Target, a Mur ligase C-terminal domain-containing protein from Weeksellaceae: MIGSIRTFYPDKKLLVAFQPHLFSRTKDFAEGFAESLSQADELILLDIYPARELQENFEGITSDWLLKKVTLQNKEISTLSEALGKIQSKDFDILLTVGAGNIDTLYDPIVEWLGEM

Starting nanobody, numbered sequentially rather than by an antibody scheme: QVQLVESGGGSVQAGGSLRLSCAASGKISDFVYFGWFRQAPGKEREGVAALWVGDGKTYYADSVKGRFTVSLDNAKNTVYLQMNSLKPEDTALYYCAANTVFFRNIKDWDESEYWGQGTQVTVSA

Structure prediction before any mutation:
Amino acid sequence: MIGSIRTFYPDKKLLVAFQPHLFSRTKDFAEGFAESLSQADELILLDIYPARELQENFEGITSDWLLKKVTLQNKEISTLSEALGKIQSKDFDILLTVGAGNIDTLYDPIVEWLGEM
Amino acid sequence: QVQLVESGGGSVQAGGSLRLSCAASGKISDFVYFGWFRQAPGKEREGVAALWVGDGKTYYADSVKGRFTVSLDNAKNTVYLQMNSLKPEDTALYYCAANTVFFRNIKDWDESEYWGQGTQVTVSA
Repeated sequence: MIGSIRTFYPDKKLLVAFQPHLFSRTKDFAEGFAESLSQADELILLDIYPARELQENFEGITSDWLLKKVTLQNKEISTLSEALGKIQSKDFDILLTVGAGNIDTLYDPIVEWLGEM
Repeated sequence: QVQLVESGGGSVQAGGSLRLSCAASGKISDFVYFGWFRQAPGKEREGVAALWVGDGKTYYADSVKGRFTVSLDNAKNTVYLQMNSLKPEDTALYYCAANTVFFRNIKDWDESEYWGQGTQVTVSA
């Protein structure tokens, strides 16, 4: 997915906003996620969306832990509530939002913001 | 593999109506928006209408505002363009486009990831 976007738009600055879904999936696929996310120009990594999982059953599995595996230099952690403001402050050509959790609540505010420009 | 297939084009007299369809072969939830574009002979391709997949918010070019309506049927994976009060200047090849990314600048929509082959609309005086 990110690799395909990178290939299709080689000259565009790519901002990725990623919300990992489930602690268990994040633990199991961490290396693949990190490799894929490192293809972006800039990364906003949201807190893991837990759904019905409990953090206490996945000690140490956090977005901070995943971020350390990402080789991309321009990277940061965000809460969902902070994410829109961070996106709006970035210098990007294209934005890819990824996640099966509640990151989709950002779509309408992003659309409204881009329509003002 | 995503494919977009337009249909519904044809010939109509000025003042008439047409409804274009764009059937998507992929899952619509991966797209952030769909757009309709048109290209008249000797003209650059221009954006006509767009629809955001979330709450269905829409955008229209000034030249079609109030006459065209874009809509989405999630169950059929199909985006529609209802074209009313058609004018000869609406004559063009109409394209459906879709993206999985947001463009910072809306003018960059003509670089969309996915495009249909186009459907011809001809409006005679």

Every structure and outcome here comes from a prediction model, and no binding was measured.

## Trial 1

Q: What does V101P/R104K/E111P/E113L do to the starting binder's CDR3 loop?

A: The modelled interface deteriorates sharply, and the binder cannot be placed reliably. In the parent sequence, V101 nestles against target I5 and I94 to L96, R104 hydrogen-bonds to the target backbone at K90 and D93, and E111 and E113 engage target Y9. Prolines restrict the backbone and may distort the loop, but no single substitution can be blamed. All are discarded.

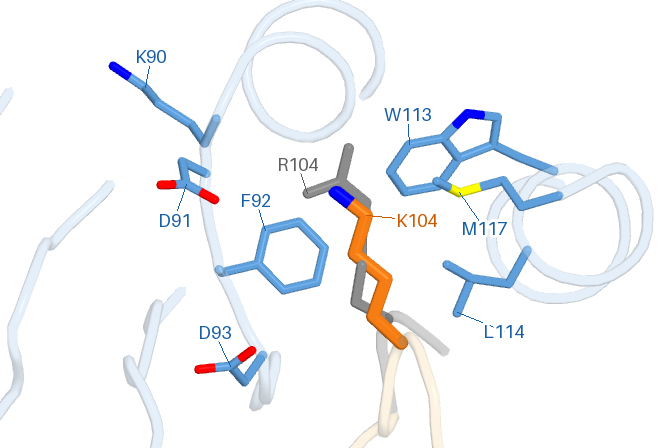
R104K beside target K90, F92, D93 and W113, with the old side chain gray, the new one orange and target residues blue. Here and below, any dashes link polar atoms that lie close in one sampled model; the text follows the consensus of the predictions, so the two can differ.

## Trial 2

Q: How does the CDR3 pair F103Y/S112T fare?

A: It falls far behind in the prediction, with no trustworthy binding arrangement. Binder F103 originally rests against target Y9, K12 and I94, while S112 only grazes target F8 and Y9. Adding a hydroxyl and a methyl group is a modest change, and the contacts do not explain so large an effect. The parent sequence stays.

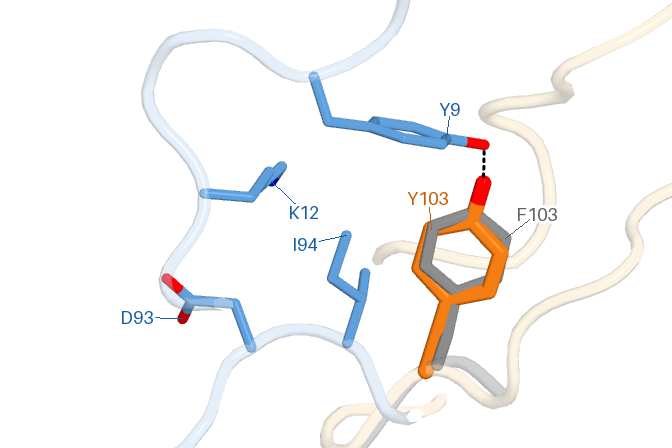
F103Y with target Y9, K12, D93 and I94.

## Trial 3

Q: What follows from R104V/D108P, also in CDR3?

A: The variant is much less likely to bind, by the model, and its placement is uncertain. Valine lacks the reach of R104, which lies along target F92, D93, W113 and M117. Binder D108 only brushes target K12, but proline there could reshape the loop. Either might contribute, and neither is kept.

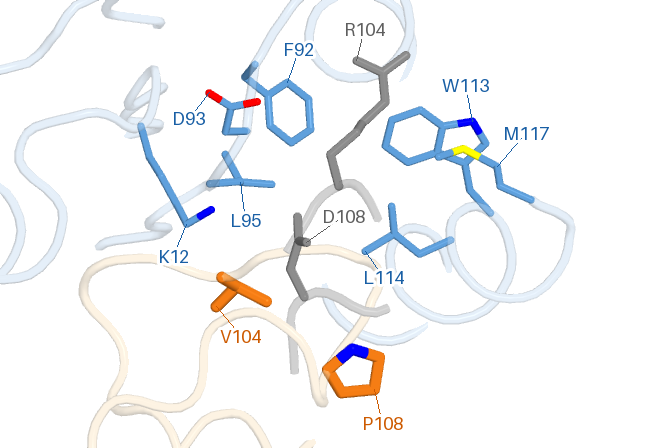
R104V/D108P laid onto the earlier design's pose, near target K12, F92, D93 and W113.

## Trial 4

Q: What happens with neighbouring tyrosines, F103Y/R104Y?

A: This is expected to be a far weaker binder, and the model settles on no dependable complex. Tyrosine preserves the ring that binder F103 sets against target Y9 and I94, but removes the charged tip of R104, which hydrogen-bonds to the backbone of target K90. The cause remains unresolved, and both are dropped.

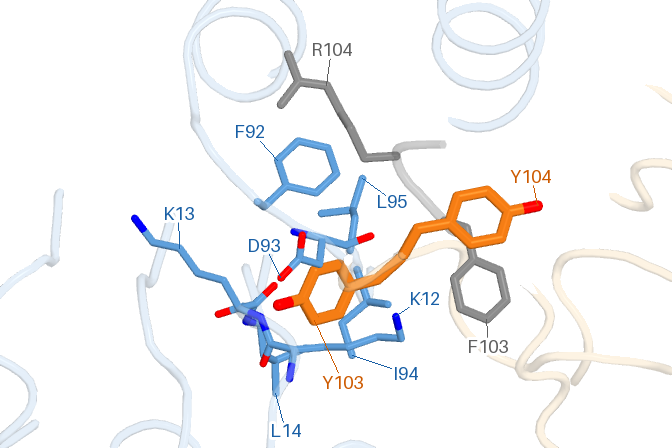
F103Y/R104Y laid onto the earlier design's pose, near target K12, F92, D93 and I94.

## Trial 5

Q: What is the effect of D55G/E113D, spanning CDR2 and CDR3?

A: The pair is expected to hurt. Glycine removes the negative charge that binder D55 holds near target D108, but offers almost no contact in return. The shorter binder D113 still touches target F8 and Y9 and hydrogen-bonds to Y9, while V101 loses target L95. These shifts give no clear explanation, and the parent sequence is unchanged.

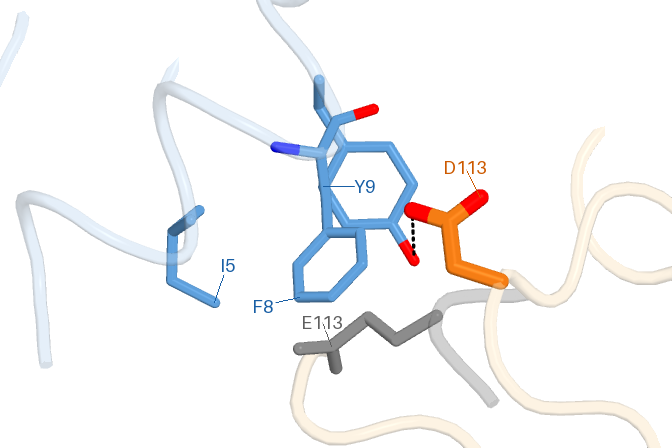
E113D with target I5, F8 and Y9.

## Trial 6

Q: What comes of a smaller side chain in CDR2 and a larger one in CDR3, W52T/F102W?

A: The modelled interface deteriorates. Binder T52 still meets target V111. Binder W102 keeps the backbone hydrogen bond to target L95 and the contacts with Y107, I110 and L114, and adds V111. Threonine may bury too little surface, or tryptophan may fit this hydrophobic site less comfortably. Neither carries forward.

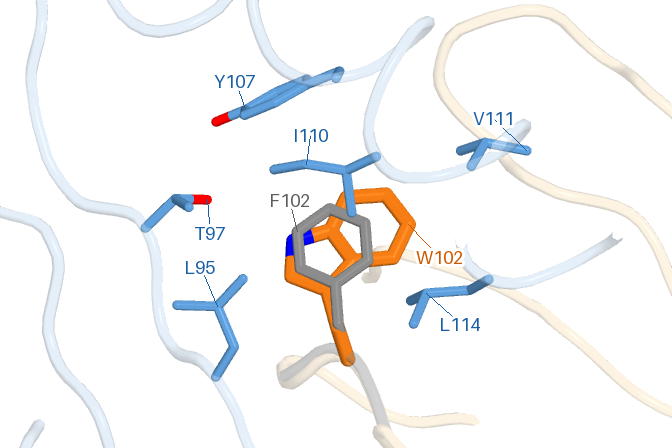
F102W among target L95, Y107, I110, V111 and L114.

## Trial 7

Q: How does the model respond to G54R/D55H in CDR2?

A: The modelled interface improves greatly. Binder G54 offered only a glancing contact, whereas R54 forms a salt bridge with target D104, lies against Y107 and makes a backbone hydrogen bond to it. Binder H55 removes the like-charge pairing with target D108, contacts Y107, D108 and V111, and hydrogen-bonds to E112.

Both side chains plausibly suit this acidic helix, outweighing binder V101's lost contact with target L95. The variant becomes the parent sequence.

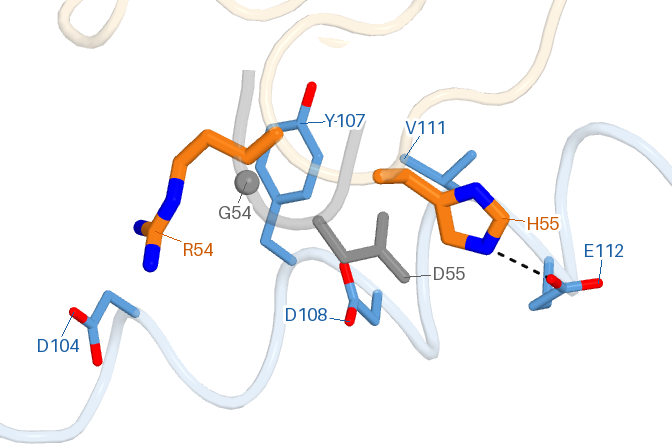
G54R/D55H beside target D104, Y107, D108, V111 and E112.

## Trial 8

Q: Where does W52Y/R54K/N99S/T100I, across CDR2 and CDR3, leave the design?

A: It comes out ahead in the prediction. Binder Y52 retains target V111, and K54 stays against target Y107 without the D104 salt bridge. Binder S99 gives up a hydrogen bond to target Y9, while E113 gains one.

Where binder T100 hardly reached the target, I100 fits against M1, I5 and L96. That added hydrophobic contact is a plausible source of the gain, though it is not tested alone. All four substitutions enter the parent sequence.

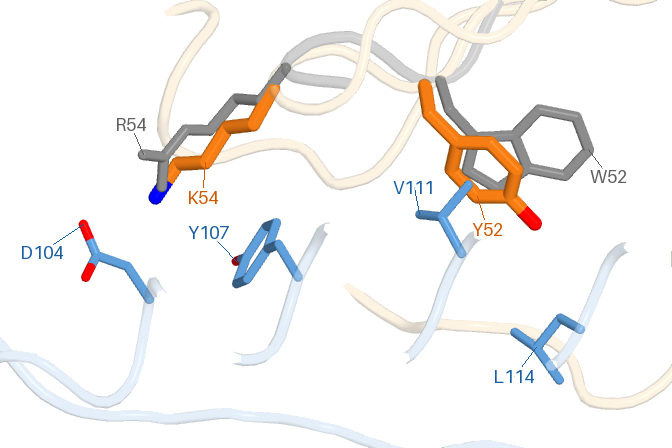
W52Y/R54K near target D104, Y107, V111 and L114.

## Trial 9

Q: What does Y59F/F103Y do in this background?

A: The prediction is essentially unchanged. In CDR2, binder F59 loses a faint contact with target G115, while Y103 keeps target Y9, K12 and I94. The salt bridge to target K12 passes from binder E111 to D110, and R104 loses its bond to target K90. Tyrosine is therefore tolerated at 103 here, so the earlier losses may reflect its partner substitutions or the older background. The parent sequence is retained.

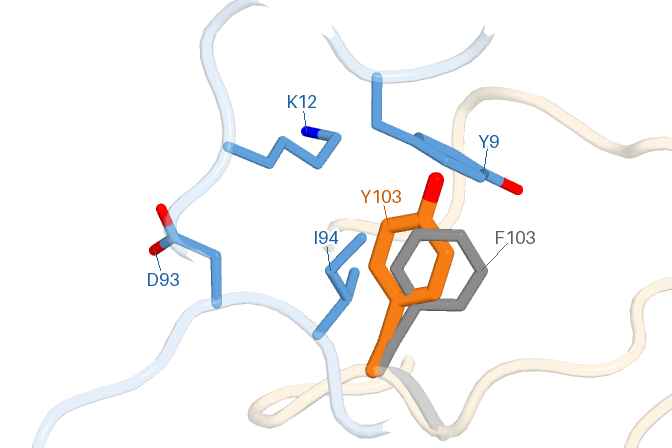
F103Y alongside target Y9, K12, D93 and I94.

## Trial 10

Q: What if two CDR3 charges are removed with R104V/E111Y?

A: The result is expected to be a weaker binder. V104 keeps the backbone pairing with target D93 but loses K90 and W113, suggesting that valine is too short. Binder Y111 leans on target Y9, giving up a backbone hydrogen bond there and the K12 salt bridge. Binder F103 also loses target K12. The two substitutions' effects cannot be separated, and both are set aside.

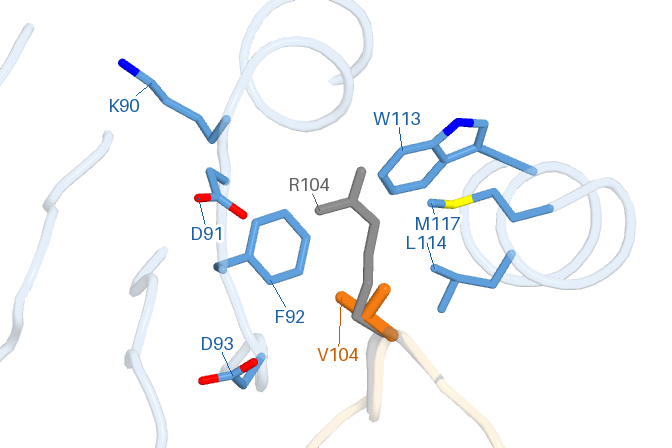
R104V with target K90, F92, D93, W113 and M117.

## Trial 11

Q: Does K54R/E113Q change the picture?

A: It finishes about level in the prediction. Binder R54 regains the salt bridge with target D104, and Q113 preserves the contacts with target I5, F8 and Y9, including the Y9 hydrogen bond. Apparently the extra salt bridge adds little, and position 113 can manage without a charge, although opposing effects could cancel. The parent sequence stands.

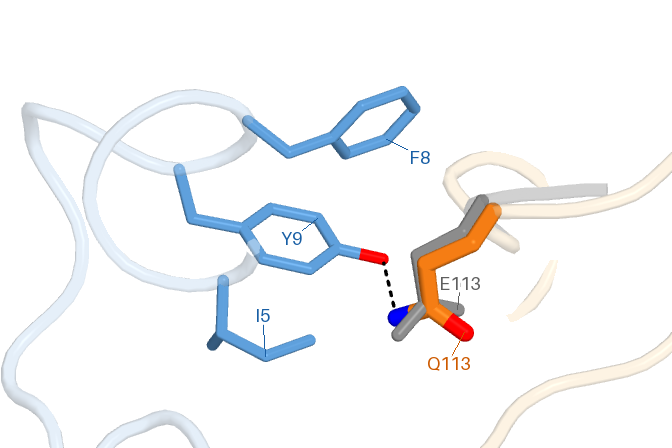
E113Q beside target I5, F8 and Y9.

## Trial 12

Q: How do the asparagines of H55N/E111N perform?

A: They make the design less likely to bind, by the model. Binder N55 hydrogen-bonds to target D108 but loses histidine's contacts with V111 and E112, although binder K57 gains a salt bridge to E112. Binder N111 keeps its backbone bond to target Y9, while both it and F103 lose target K12. Reduced coverage of the helix may matter, but is not isolated. Neither substitution is adopted.

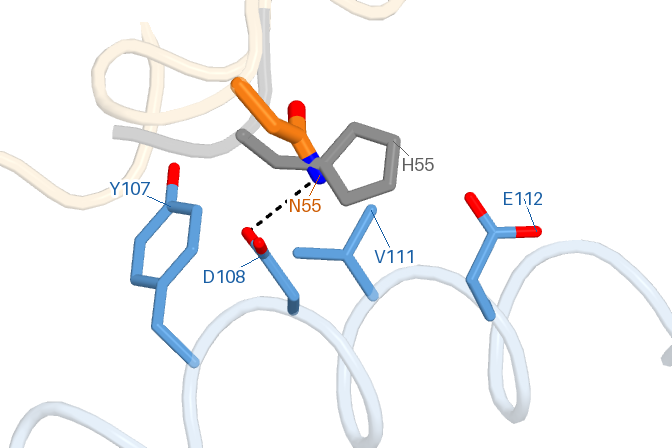
H55N with target Y107, D108, V111 and E112.

## Trial 13

Q: What results from Y33S/E111W, in CDR1 and CDR3?

A: The pair is expected to help. Binder position 33 makes no lasting target contact either way. W111 only skims target Y9, losing the backbone hydrogen bond and the K12 salt bridge, so that bridge appears dispensable. Binder F102 gains target V111, while F103 loses target K12.

The direct contacts do not explain the gain, which might come from how the loops settle. Both substitutions join the parent sequence.

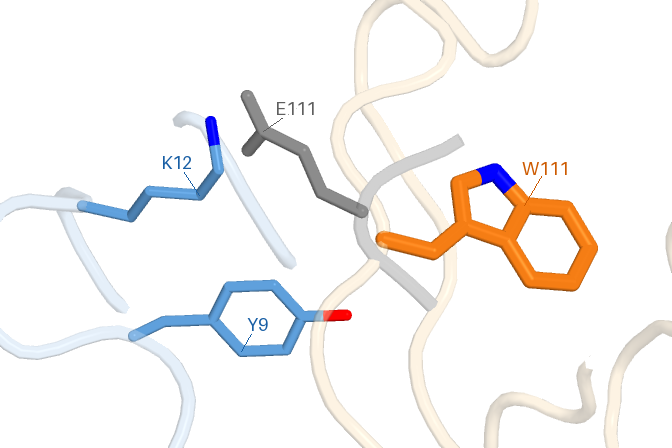
E111W near target Y9 and K12.

## Trial 14

Q: What happens when K54V/R104W replaces two positive side chains?

A: The modelled interface holds roughly steady. Binder V54 still touches target Y107, though the backbone hydrogen bond goes. W104 loses the bonds to target K90 and F92 but preserves the D93 backbone pairing and covers F92, W113 and M117. Binder S112 also gains contact with target Y9. Broad coverage at 104 may thus matter more than charge. The parent sequence remains.

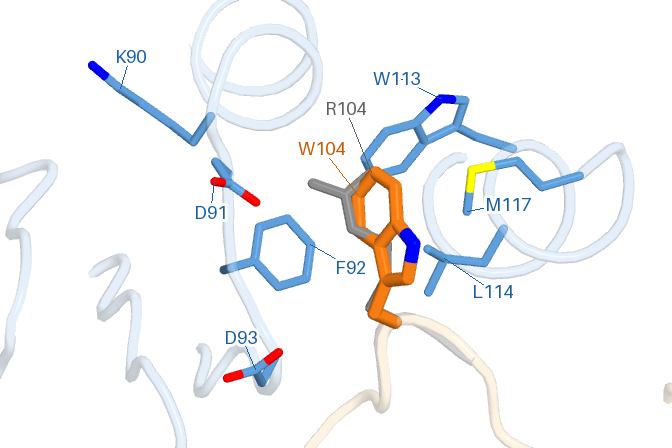
R104W with target K90, F92, D93, W113 and M117.

## Trial 15

Q: What is the outcome of F102E/F103Q/R104K/S112D in CDR3?

A: It is expected to be a much weaker binder. E102 keeps the backbone bond to target L95 but loses phenylalanine's hydrophobic contacts, and Q103 only brushes target Y9 and I94. Binder K104 loses target W113, D112 loses a hydrogen bond to target F8, and I100 loses target L96. Replacing aromatic rings with polar groups against a nonpolar surface is the likeliest cause. None of the four is kept.

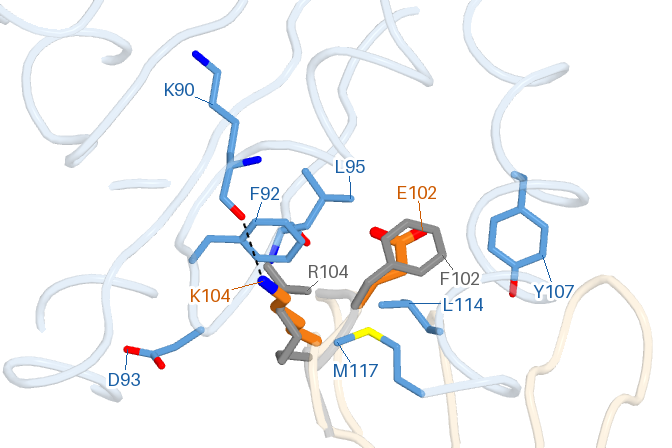
F102E/R104K among target K90, F92, D93, L95, Y107 and L114.

## What the target wants

The best design overall comes from trial 13 and carries Y33S/W52Y/G54K/D55H/N99S/T100I/E111W. It is far ahead of the start in the prediction, with a confidently modelled interface.

Final sequence: QVQLVESGGGSVQAGGSLRLSCAASGKISDFVSFGWFRQAPGKEREGVAALYVKHGKTYYADSVKGRFTVSLDNAKNTVYLQMNSLKPEDTALYYCAASIVFFRNIKDWDWSEYWGQGTQVTVSA

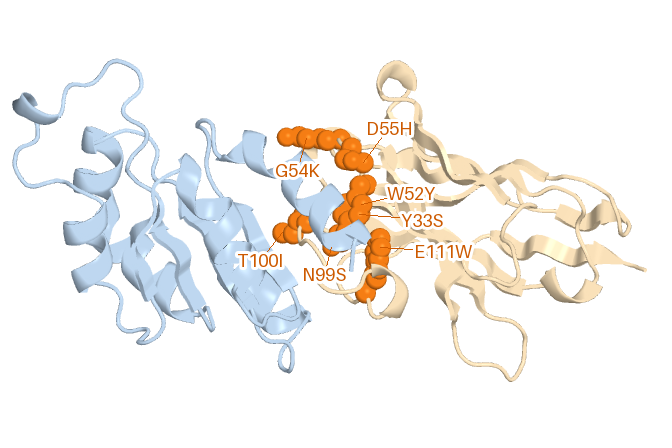
The final complex, with the target pale blue, the binder pale orange and side chains that differ from the start as orange spheres.

The predictions favor a hydrophobic CDR3 whose backbone pairs with target D93 and L95 through binder positions 104 and 102. Binder I100 and V101 cover target I5 and L96, F102 sits among target Y107, I110 and L114, and an aromatic ring at 103 meets target Y9 and I94. Position 104 suits a large side chain, arginine or tryptophan, reaching target W113 and M117. Nearby, binder S112 and E113 hydrogen-bond around target F8 and Y9, with glutamine tolerated at 113.

In CDR2, the model favors an aromatic residue at 52 against target V111 and histidine at 55 reaching target E112. Lysine, arginine or valine at 54 can all contact target Y107.

The predictions argue against negative charge facing the acidic helix, polar replacements for the binder's F102 and F103, valine at 104, and the CDR3 prolines tried. Because substitutions always came in groups, these preferences remain inferences.